The target is bacterial 2-amino-4-hydroxy-6-hydroxymethyldihydropteridine pyrophosphokinase.

Target sequence: MLASLGLGGNVGDVAAAFVAALRALAAAPGIRLTALSSVYRTPPWGKRDQPDFLNMAALLQTALPPRELLARCLDAERALGRLRLERWGPRTIDIDILTYGETIIDEPELKIPHPRLAERAFALGPLAEIAPRLRFGGRDVTDWLAATTQAGIDIDPAASAILRAAKLLDNGRE

Starting minibinder sequence: RPLTKEERDERKAERMAKSPEYEYTMREIDDAIDYLARSDDPRDRRAYRLAKRFRAILRRKKAQ

Predicted structure:
Amino acid sequence: MLASLGLGGNVGDVAAAFVAALRALAAAPGIRLTALSSVYRTPPWGKRDQPDFLNMAALLQTALPPRELLARCLDAERALGRLRLERWGPRTIDIDILTYGETIIDEPELKIPHPRLAERAFALGPLAEIAPRLRFGGRDVTDWLAATTQAGIDIDPAASAILRAAKLLDNGRE
Amino acid sequence: RPLTKEERDERKAERMAKSPEYEYTMREIDDAIDYLARSDDPRDRRAYRLAKRFRAILRRKKAQ
């Protein structure tokens, strides 16, 4: 099953947190990362001297049921908290399941597609980079993105380079 | 008016140059650039170009 994830954060070394979380997910049995977007930045609402929020999207192939995939995402978030408690506090990133094939789930703890995906340029933009024709709610990601009114999303050059250099999709060839 | 991409890069570089984490972050950027410089993947080459441009800004801000 093809699933899509959104990752976001604005506390601490977010690029390293994305790398660590994705590496942990890729190590889980039944998960294979297939695509990673660039890392994008959005300014905080109305506060120009605050750090940017960083977002990215990932595609993965998984044999895990949606609730098991959620558990792996939560494990990755918690593992990061343990590693960085002294410097960045207990939580540095969030990982959301955006889509899981064409599955629709509407449960108190699990909603797929993510209920706010259609409204969020910071999720749609990165997702459109790697899966422009991915469909949910009767539209392609690019059509959803065009319907949003949010602006100010662009690539963060340092975070994107750090992510790419981690070789999360490569199998270690020389 | 909203900040341009270039203005956001400048402000981020200014914050990073003054950060107590500067040396750690610069090492991450340098390592990433060195790795990406050897790749033929078009997305790696794009990330390389953008990171080199940002590193130049960051070095200027550190020197000020």
């Amino acid at each position: 099953m093809l699933a899509s994830l959104g990752l976001g954060g604005n506390v601490g070394d977010v690029a390293a947190a994305f790398v660590a979380a994705l590496r942990a997910l890729a190590a889980a049995p039944g998960i294979r990362l297939t695509a990673l977007s660039s890392v994008y930045r959005t300014p905080p609402w109305g506060k120009r001297d605050q750090p940017d929020f960083l977002n990215m999207a990932a595609l993965l192939q998984t044999a895990l049921p949606p609730r098991e995939l959620l558990a792996r995402c939560l494990d990755a978030e918690r593992a990061l908290g343990r590693l960085r408690l002294e410097r960045w506090g207990p939580r540095t990133i969030d990982i959301d399941i955006l889509t899981y094939g064409e599955t629709i789930i509407d449960e108190p703890e699990l909603k797929i597609p993510h209920p706010r995906l259609a409204e969020r340029a910071f999720a749609l933009g990165p997702l459109a980079e790697i899966a422009p024709r991915l469909r949910f709610g009767g539209r392609d990601v690019t059509d959803w993105l065009a319907a949003t009114t949010q602006a100010g999303i662009d690539i963060d050059p340092a975070a994107s380079a750090i992510l790419r250099a981690a070789k999360l999709l490569d199998n270690g060839r020389e | 008016r909203p900040l341009t991409k270039e203005e956001r890069d400048e402000r981020k570089a200014e914050r990073m140059a003054k950060s107590p984490e500067y040396e750690y972050t610069m090492r991450e950027i340098d390592d990433a650039i060195d790795y990406l410089a050897r790749s033929d993947d078009p997305r790696d080459r794009r990330a390389y170009r953008l990171a080199k441009r940002f590193r130049a800004i960051l070095r200027r801000k550190k020197a000020q």

All structures and effects on binding described here come from computation, and none has been measured.

Round 1 makes the change I29→L in the binder's second helix, and predicted affinity is higher. Both isoleucine and leucine rest against target A158, so the contacts alone do not explain the gain. The two side chains are the same size, but leucine branches farther from the backbone and generally suits a helix better, which may help it settle against the small alanine. The L29 design becomes the parent, on which further changes are made.

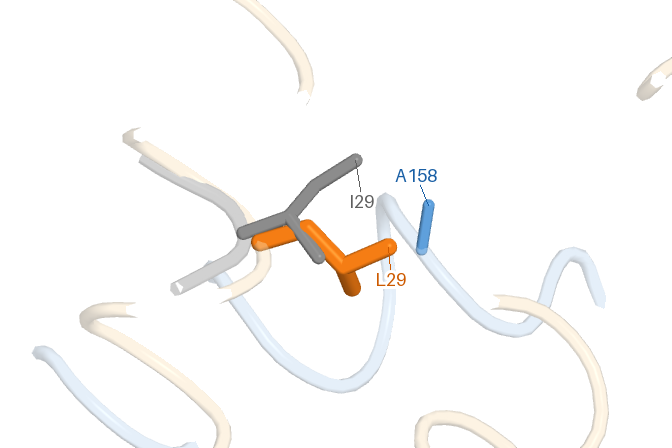
Binder I29→L beside target A158, with the old side chain in gray, the new one in orange and the target in blue. These views use one predicted model apiece and draw its polar contacts as dashes; the description keeps to bonds found in a majority of the models.

Round 2 combines R8→Q in the first helix with A51→L in the third, giving a much poorer predicted binder. In the parent, binder R8 forms a salt bridge with target D154 while lying near the like-charged target R41, and binder A51 just reaches target P157 and A161. The variant has no reliably modelled position on the target. Losing the charge pair or crowding the space around the alanine could each be responsible, and the round cannot separate them. Neither change is kept.

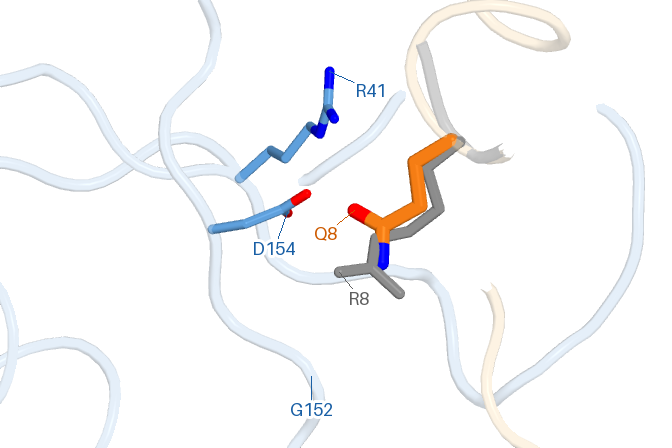
Binder R8→Q overlaid on the parent's pose, with target R41, G152 and D154.

In round 3, L50→Y in the third helix leaves predicted affinity much lower. The parent's leucine only grazes target I155 and P157, and with tyrosine the complex can no longer be placed with confidence. A rigid ring with a polar tip may fit this edge poorly, though there are no dependable new contacts to show it. Leucine stays.

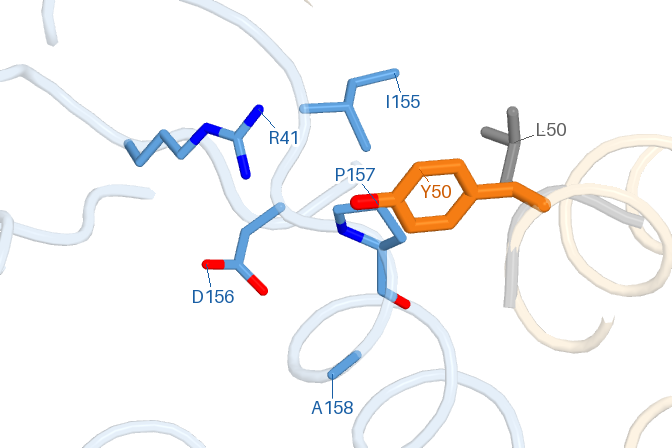
Binder L50→Y superimposed on the parent's pose, near target R41 and the stretch from I155 to A158.

Round 4 introduces K12→Y in the first helix, and the result is a much better predicted binder. The lysine lies against target D156 and forms a salt bridge with it. Tyrosine keeps that partner through packing and a hydrogen bond, and also leans on target R41. Nearby, binder R8 now packs against target D154, and binder K5 and R8 are no longer close to the positive charge of target R41, although binder R15 now is. A neutral ring with a hydroxyl plausibly suits this patch of mixed charge, since it can engage the aspartate without repelling the arginine. Y12 joins L29 in the parent.

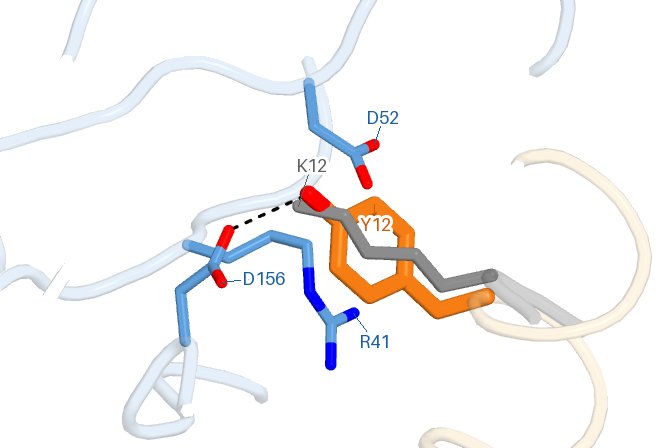
Binder K12→Y among target R41, D52 and D156.

Round 5 pairs E21→L with L29→Y, both in the second helix. Predicted affinity is much lower. In the parent, binder E21 touches target W88 and binder L29 touches target A158, whereas the variant yields no trustworthy arrangement of the two chains. Tyrosine may be too bulky for the place that leucine fills, but this round alone cannot assign the loss to either change. Both are dropped.

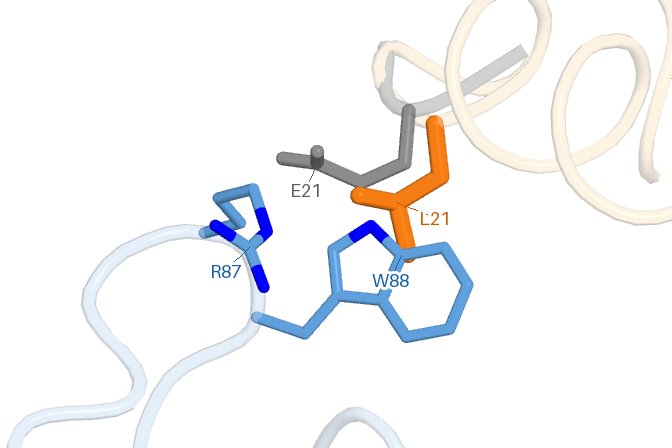
Binder E21→L laid over the parent's pose, beside target R87 and W88.

With A51→V in the third helix, round 6 produces a much poorer predicted binder. Valine sits firmly on target P157 and A161, which alanine only brushes. Elsewhere, however, binder E21 loses target W88, binder Y24 loses target R87, and binder A32 loses target I162. The extra bulk may prop the second helix away from the target, so that closer packing at one spot costs fit across the interface. This reading also agrees with the leucine result in round 2. The parent retains A51.

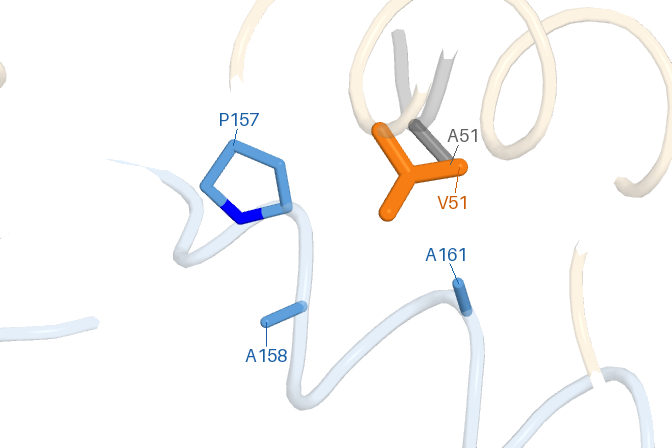
Binder A51→V facing target P157, A158 and A161.

Round 7 tries L29→K in the second helix, and predicted affinity is far lower. Leucine offers target A158 a nonpolar surface, while the lysine variant has no confidently predicted binding mode. A likely reason is the cost of pulling a charged group out of water against an alanine that cannot compensate for it. L29 remains.

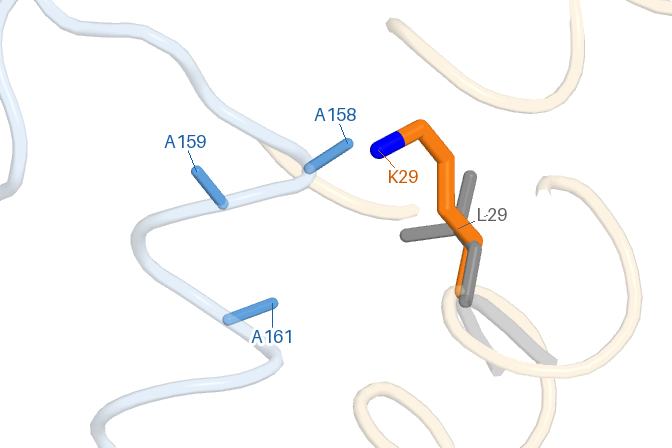
Binder L29→K placed on the parent's pose, with target A158, A159 and A161.

Round 8 takes E21→L alone and leaves predicted affinity about the same. This second-helix position exchanges its contact with target W88 for one with target G12. Binder Y12 also picks up target D52, while binder Y24 lets go of target R87. The change is not kept, but its neutrality points to L29→Y as the likelier cause of the loss in round 5.

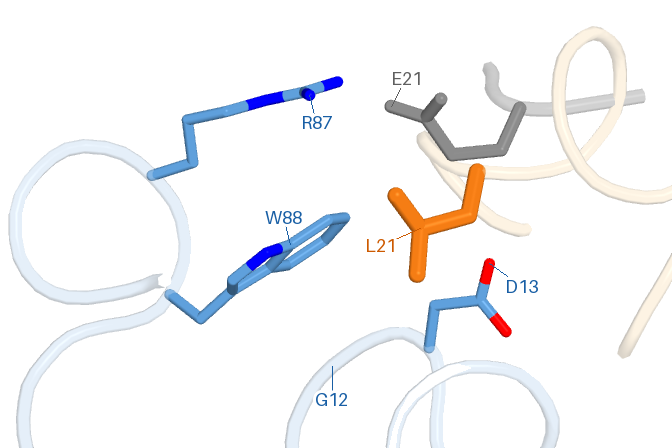
Binder E21→L with target G12, D13, R87 and W88.

R8→H in the first helix and D44→L in the third come together in round 9, making a far poorer predicted binder. Each removes a salt bridge, the first from binder R8 to target D154 and the second from binder D44 to target R164. Histidine is shorter than arginine and mostly uncharged, and leucine has no charge to offer. The variant's placement is too uncertain to read contacts from, and neither change can be singled out. The parent stands.

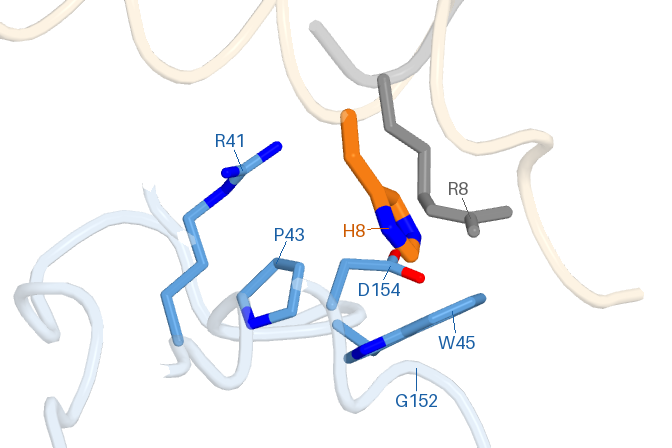
Binder R8→H near target R41, P43, W45, G152 and D154.

Round 10 makes R1→Q at the binder's N-terminus and K5→Q in the first helix, with essentially no change in predicted affinity. Binder position 1 has no lasting contact with the target in either form. Binder K5 lies against target D154, which the glutamine only skims, and binder R15 is no longer close to target R41. The two replaced charges appear to contribute little, and the changes are not carried forward.

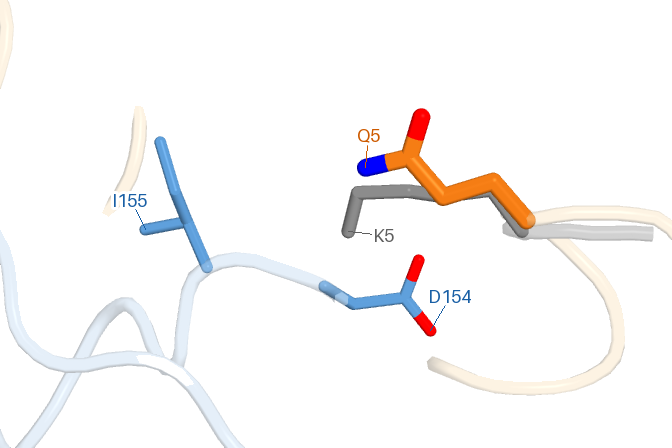
Binder K5→Q beside target D154 and I155.

In round 11, the single change R8→M in the first helix gives much lower predicted affinity. Methionine still touches target D154 and adds target P43, but it cannot form arginine's salt bridge. Binder K5 pairs with target D154 instead, and binder E21 loses target W88. Neither the added packing nor the substitute bridge makes up the difference, which suggests that a positive charge delivered from binder position 8 matters in particular. Arginine is retained.

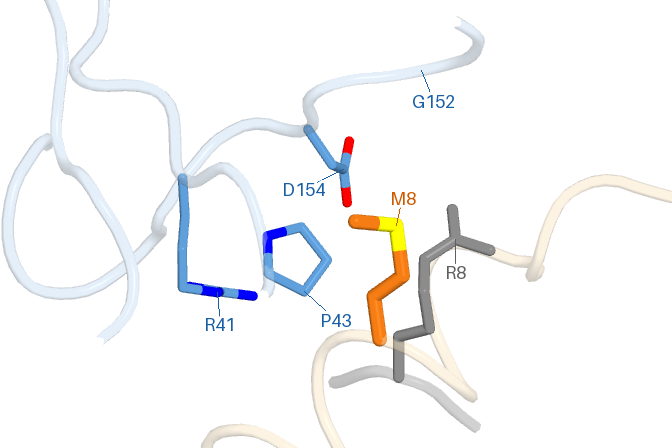
Binder R8→M with target R41, P43, G152 and D154.

Round 12 couples R8→Y in the first helix with T25→L in the second, and the variant is a much poorer predicted binder. Tyrosine leaves target D154 to lie against target R41, P43 and D52, with a hydrogen bond to the last. Leucine reaches target D13, where threonine has no consistent partner. Binder L50 gains target P157, binder A47 loses target R164, and binder R15 moves clear of target R41. The missing bridge to target D154 is a plausible cause, as every replacement of binder R8 tried removes that charge, but putting leucine against an aspartate may also cost something. Both changes are discarded.

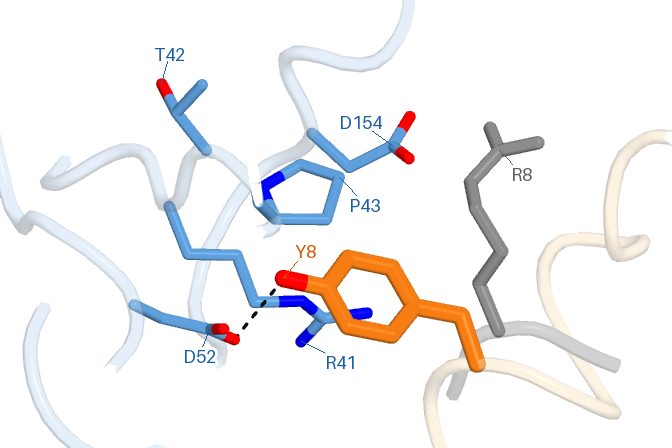
Binder R8→Y among target R41, T42, P43, D52 and D154.

Round 13 lengthens an acidic side chain in the third helix with D44→E, and predicted affinity holds about level. Aspartate forms a salt bridge with target R164, whereas glutamate simply rests against it. That arginine also loses its bridge to binder D41 and its contact with binder A47. The contacts do not explain why these losses cost so little, although salt bridges exposed to water often bring only a small net benefit. The parent keeps D44.

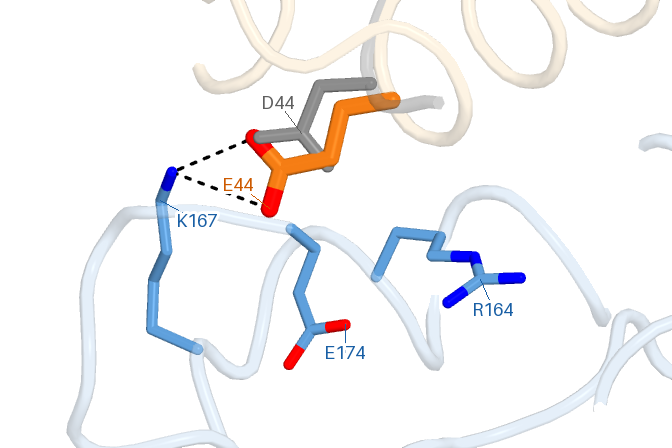
Binder D44→E near target R164, K167 and E174.

Round 14 brings R15→H in the first helix and Y35→E in the second, yielding a comparable predicted binder. Histidine makes no regular contact, so it gives up both arginine's salt bridge to target D52 and its unfavorable closeness to target R41, effects that may cancel. Glutamate preserves tyrosine's contacts with target A165 and K167, and binder D44 gains a bridge to that lysine. Neither change is adopted.

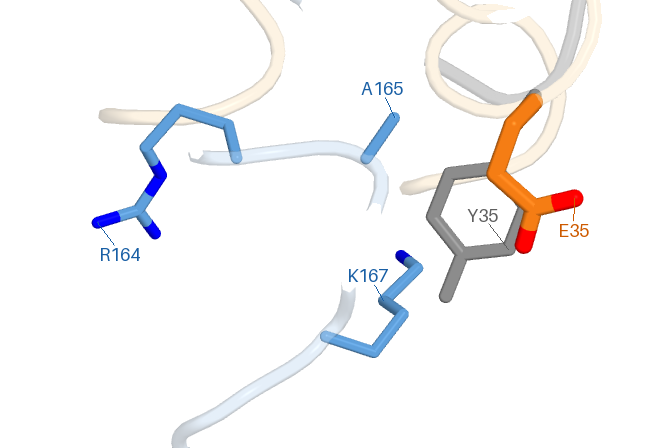
Binder Y35→E alongside target R164, A165 and K167.

After D9→Q in the first helix, predicted affinity in round 15 is roughly unchanged. The aspartate pairs with target R41 but also sits near the negative target D154. Glutamine has neither interaction and only lightly meets target P157. An attraction and a repulsion seem to be removed together, and D9 stays in the parent.

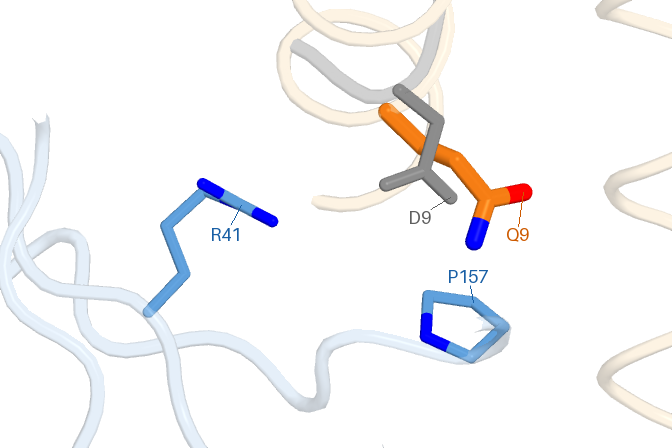
Binder D9→Q with target R41 and P157.

Round 16 makes Y24→N and Y35→K in the second helix, and predicted affinity is higher. Binder position 24 trades packing against target R87 for a hydrogen bond to target D13, an interaction well suited to asparagine's amide. Binder K35 keeps the contact with target A165 but not with target K167, which now forms a salt bridge with binder D44. Binder Y12 gains target D52, and binder E21 loses target W88. The new polar contacts may account for the gain, but neither change is tested alone. Both pass into the parent.

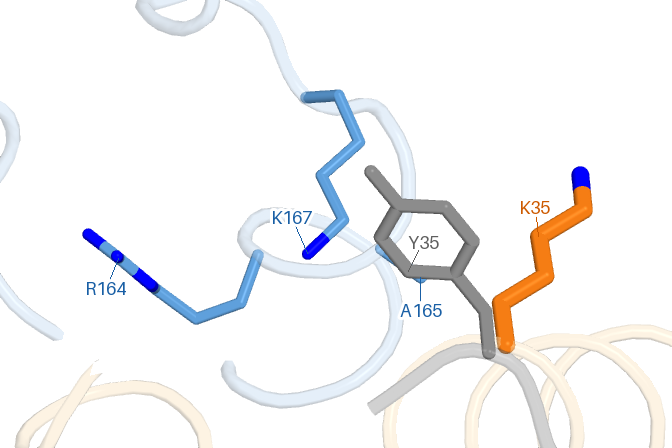
Binder Y35→K alongside target R164, A165 and K167.

Round 17 reverses a charge in the third helix with R43→E, and predicted affinity stays much the same. Binder R43 lies against target R164 despite their like charges. Glutamate removes the repulsion but hardly reaches that arginine, and binder A47 loses its contact there too. Better electrostatics may be offset by poorer packing. The change is not kept.

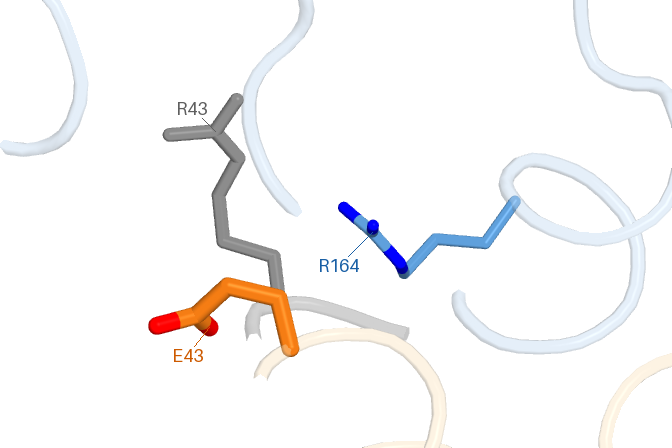
Binder R43→E beside target R164.

The best design overall is the one from round 16, which carries K12→Y, Y24→N, I29→L and Y35→K. It is a much better predicted binder than the starting design, and its interface is modelled with confidence.

Final sequence: RPLTKEERDERYAERMAKSPEYENTMRELDDAIDKLARSDDPRDRRAYRLAKRFRAILRRKKAQ

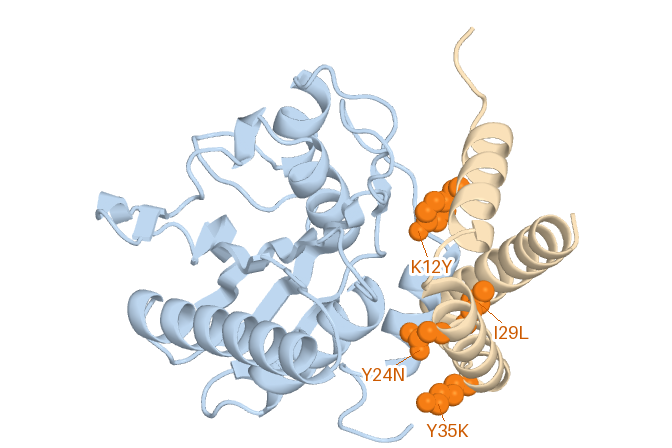
The whole final complex, with the target in pale blue, the binder in pale orange and the side chains that differ from the start as orange spheres.

At the charged patch formed by target R41, D52, D154 and D156, the predictions favor arginine at binder position 8, bridging to target D154, and tyrosine at position 12, lying across the patch with a hydrogen bond to target D156. Every design that replaces binder R8 has much lower predicted affinity, though only methionine is tested alone. Binder positions 1, 5, 9 and 15 tolerate the neutral replacements tried.

Over the largely nonpolar surface of target P157, A158, A161, I162 and A165, the modelled interface rests on binder L29, A32, L36 and F54, of which only position 29 is varied. The predictions favor leucine there, along with leucine over tyrosine at binder position 50 and a small alanine at 51. Toward the edges, they favor binder N24 and K35 as a pair, with the asparagine hydrogen bonding to target D13. Binder D41 and D44 complement target R164, although those exact bridges appear dispensable. The changes to avoid, on these predictions, are removing the charge at binder position 8, placing a charge or probably a large ring at 29, and adding bulk at 50 or 51.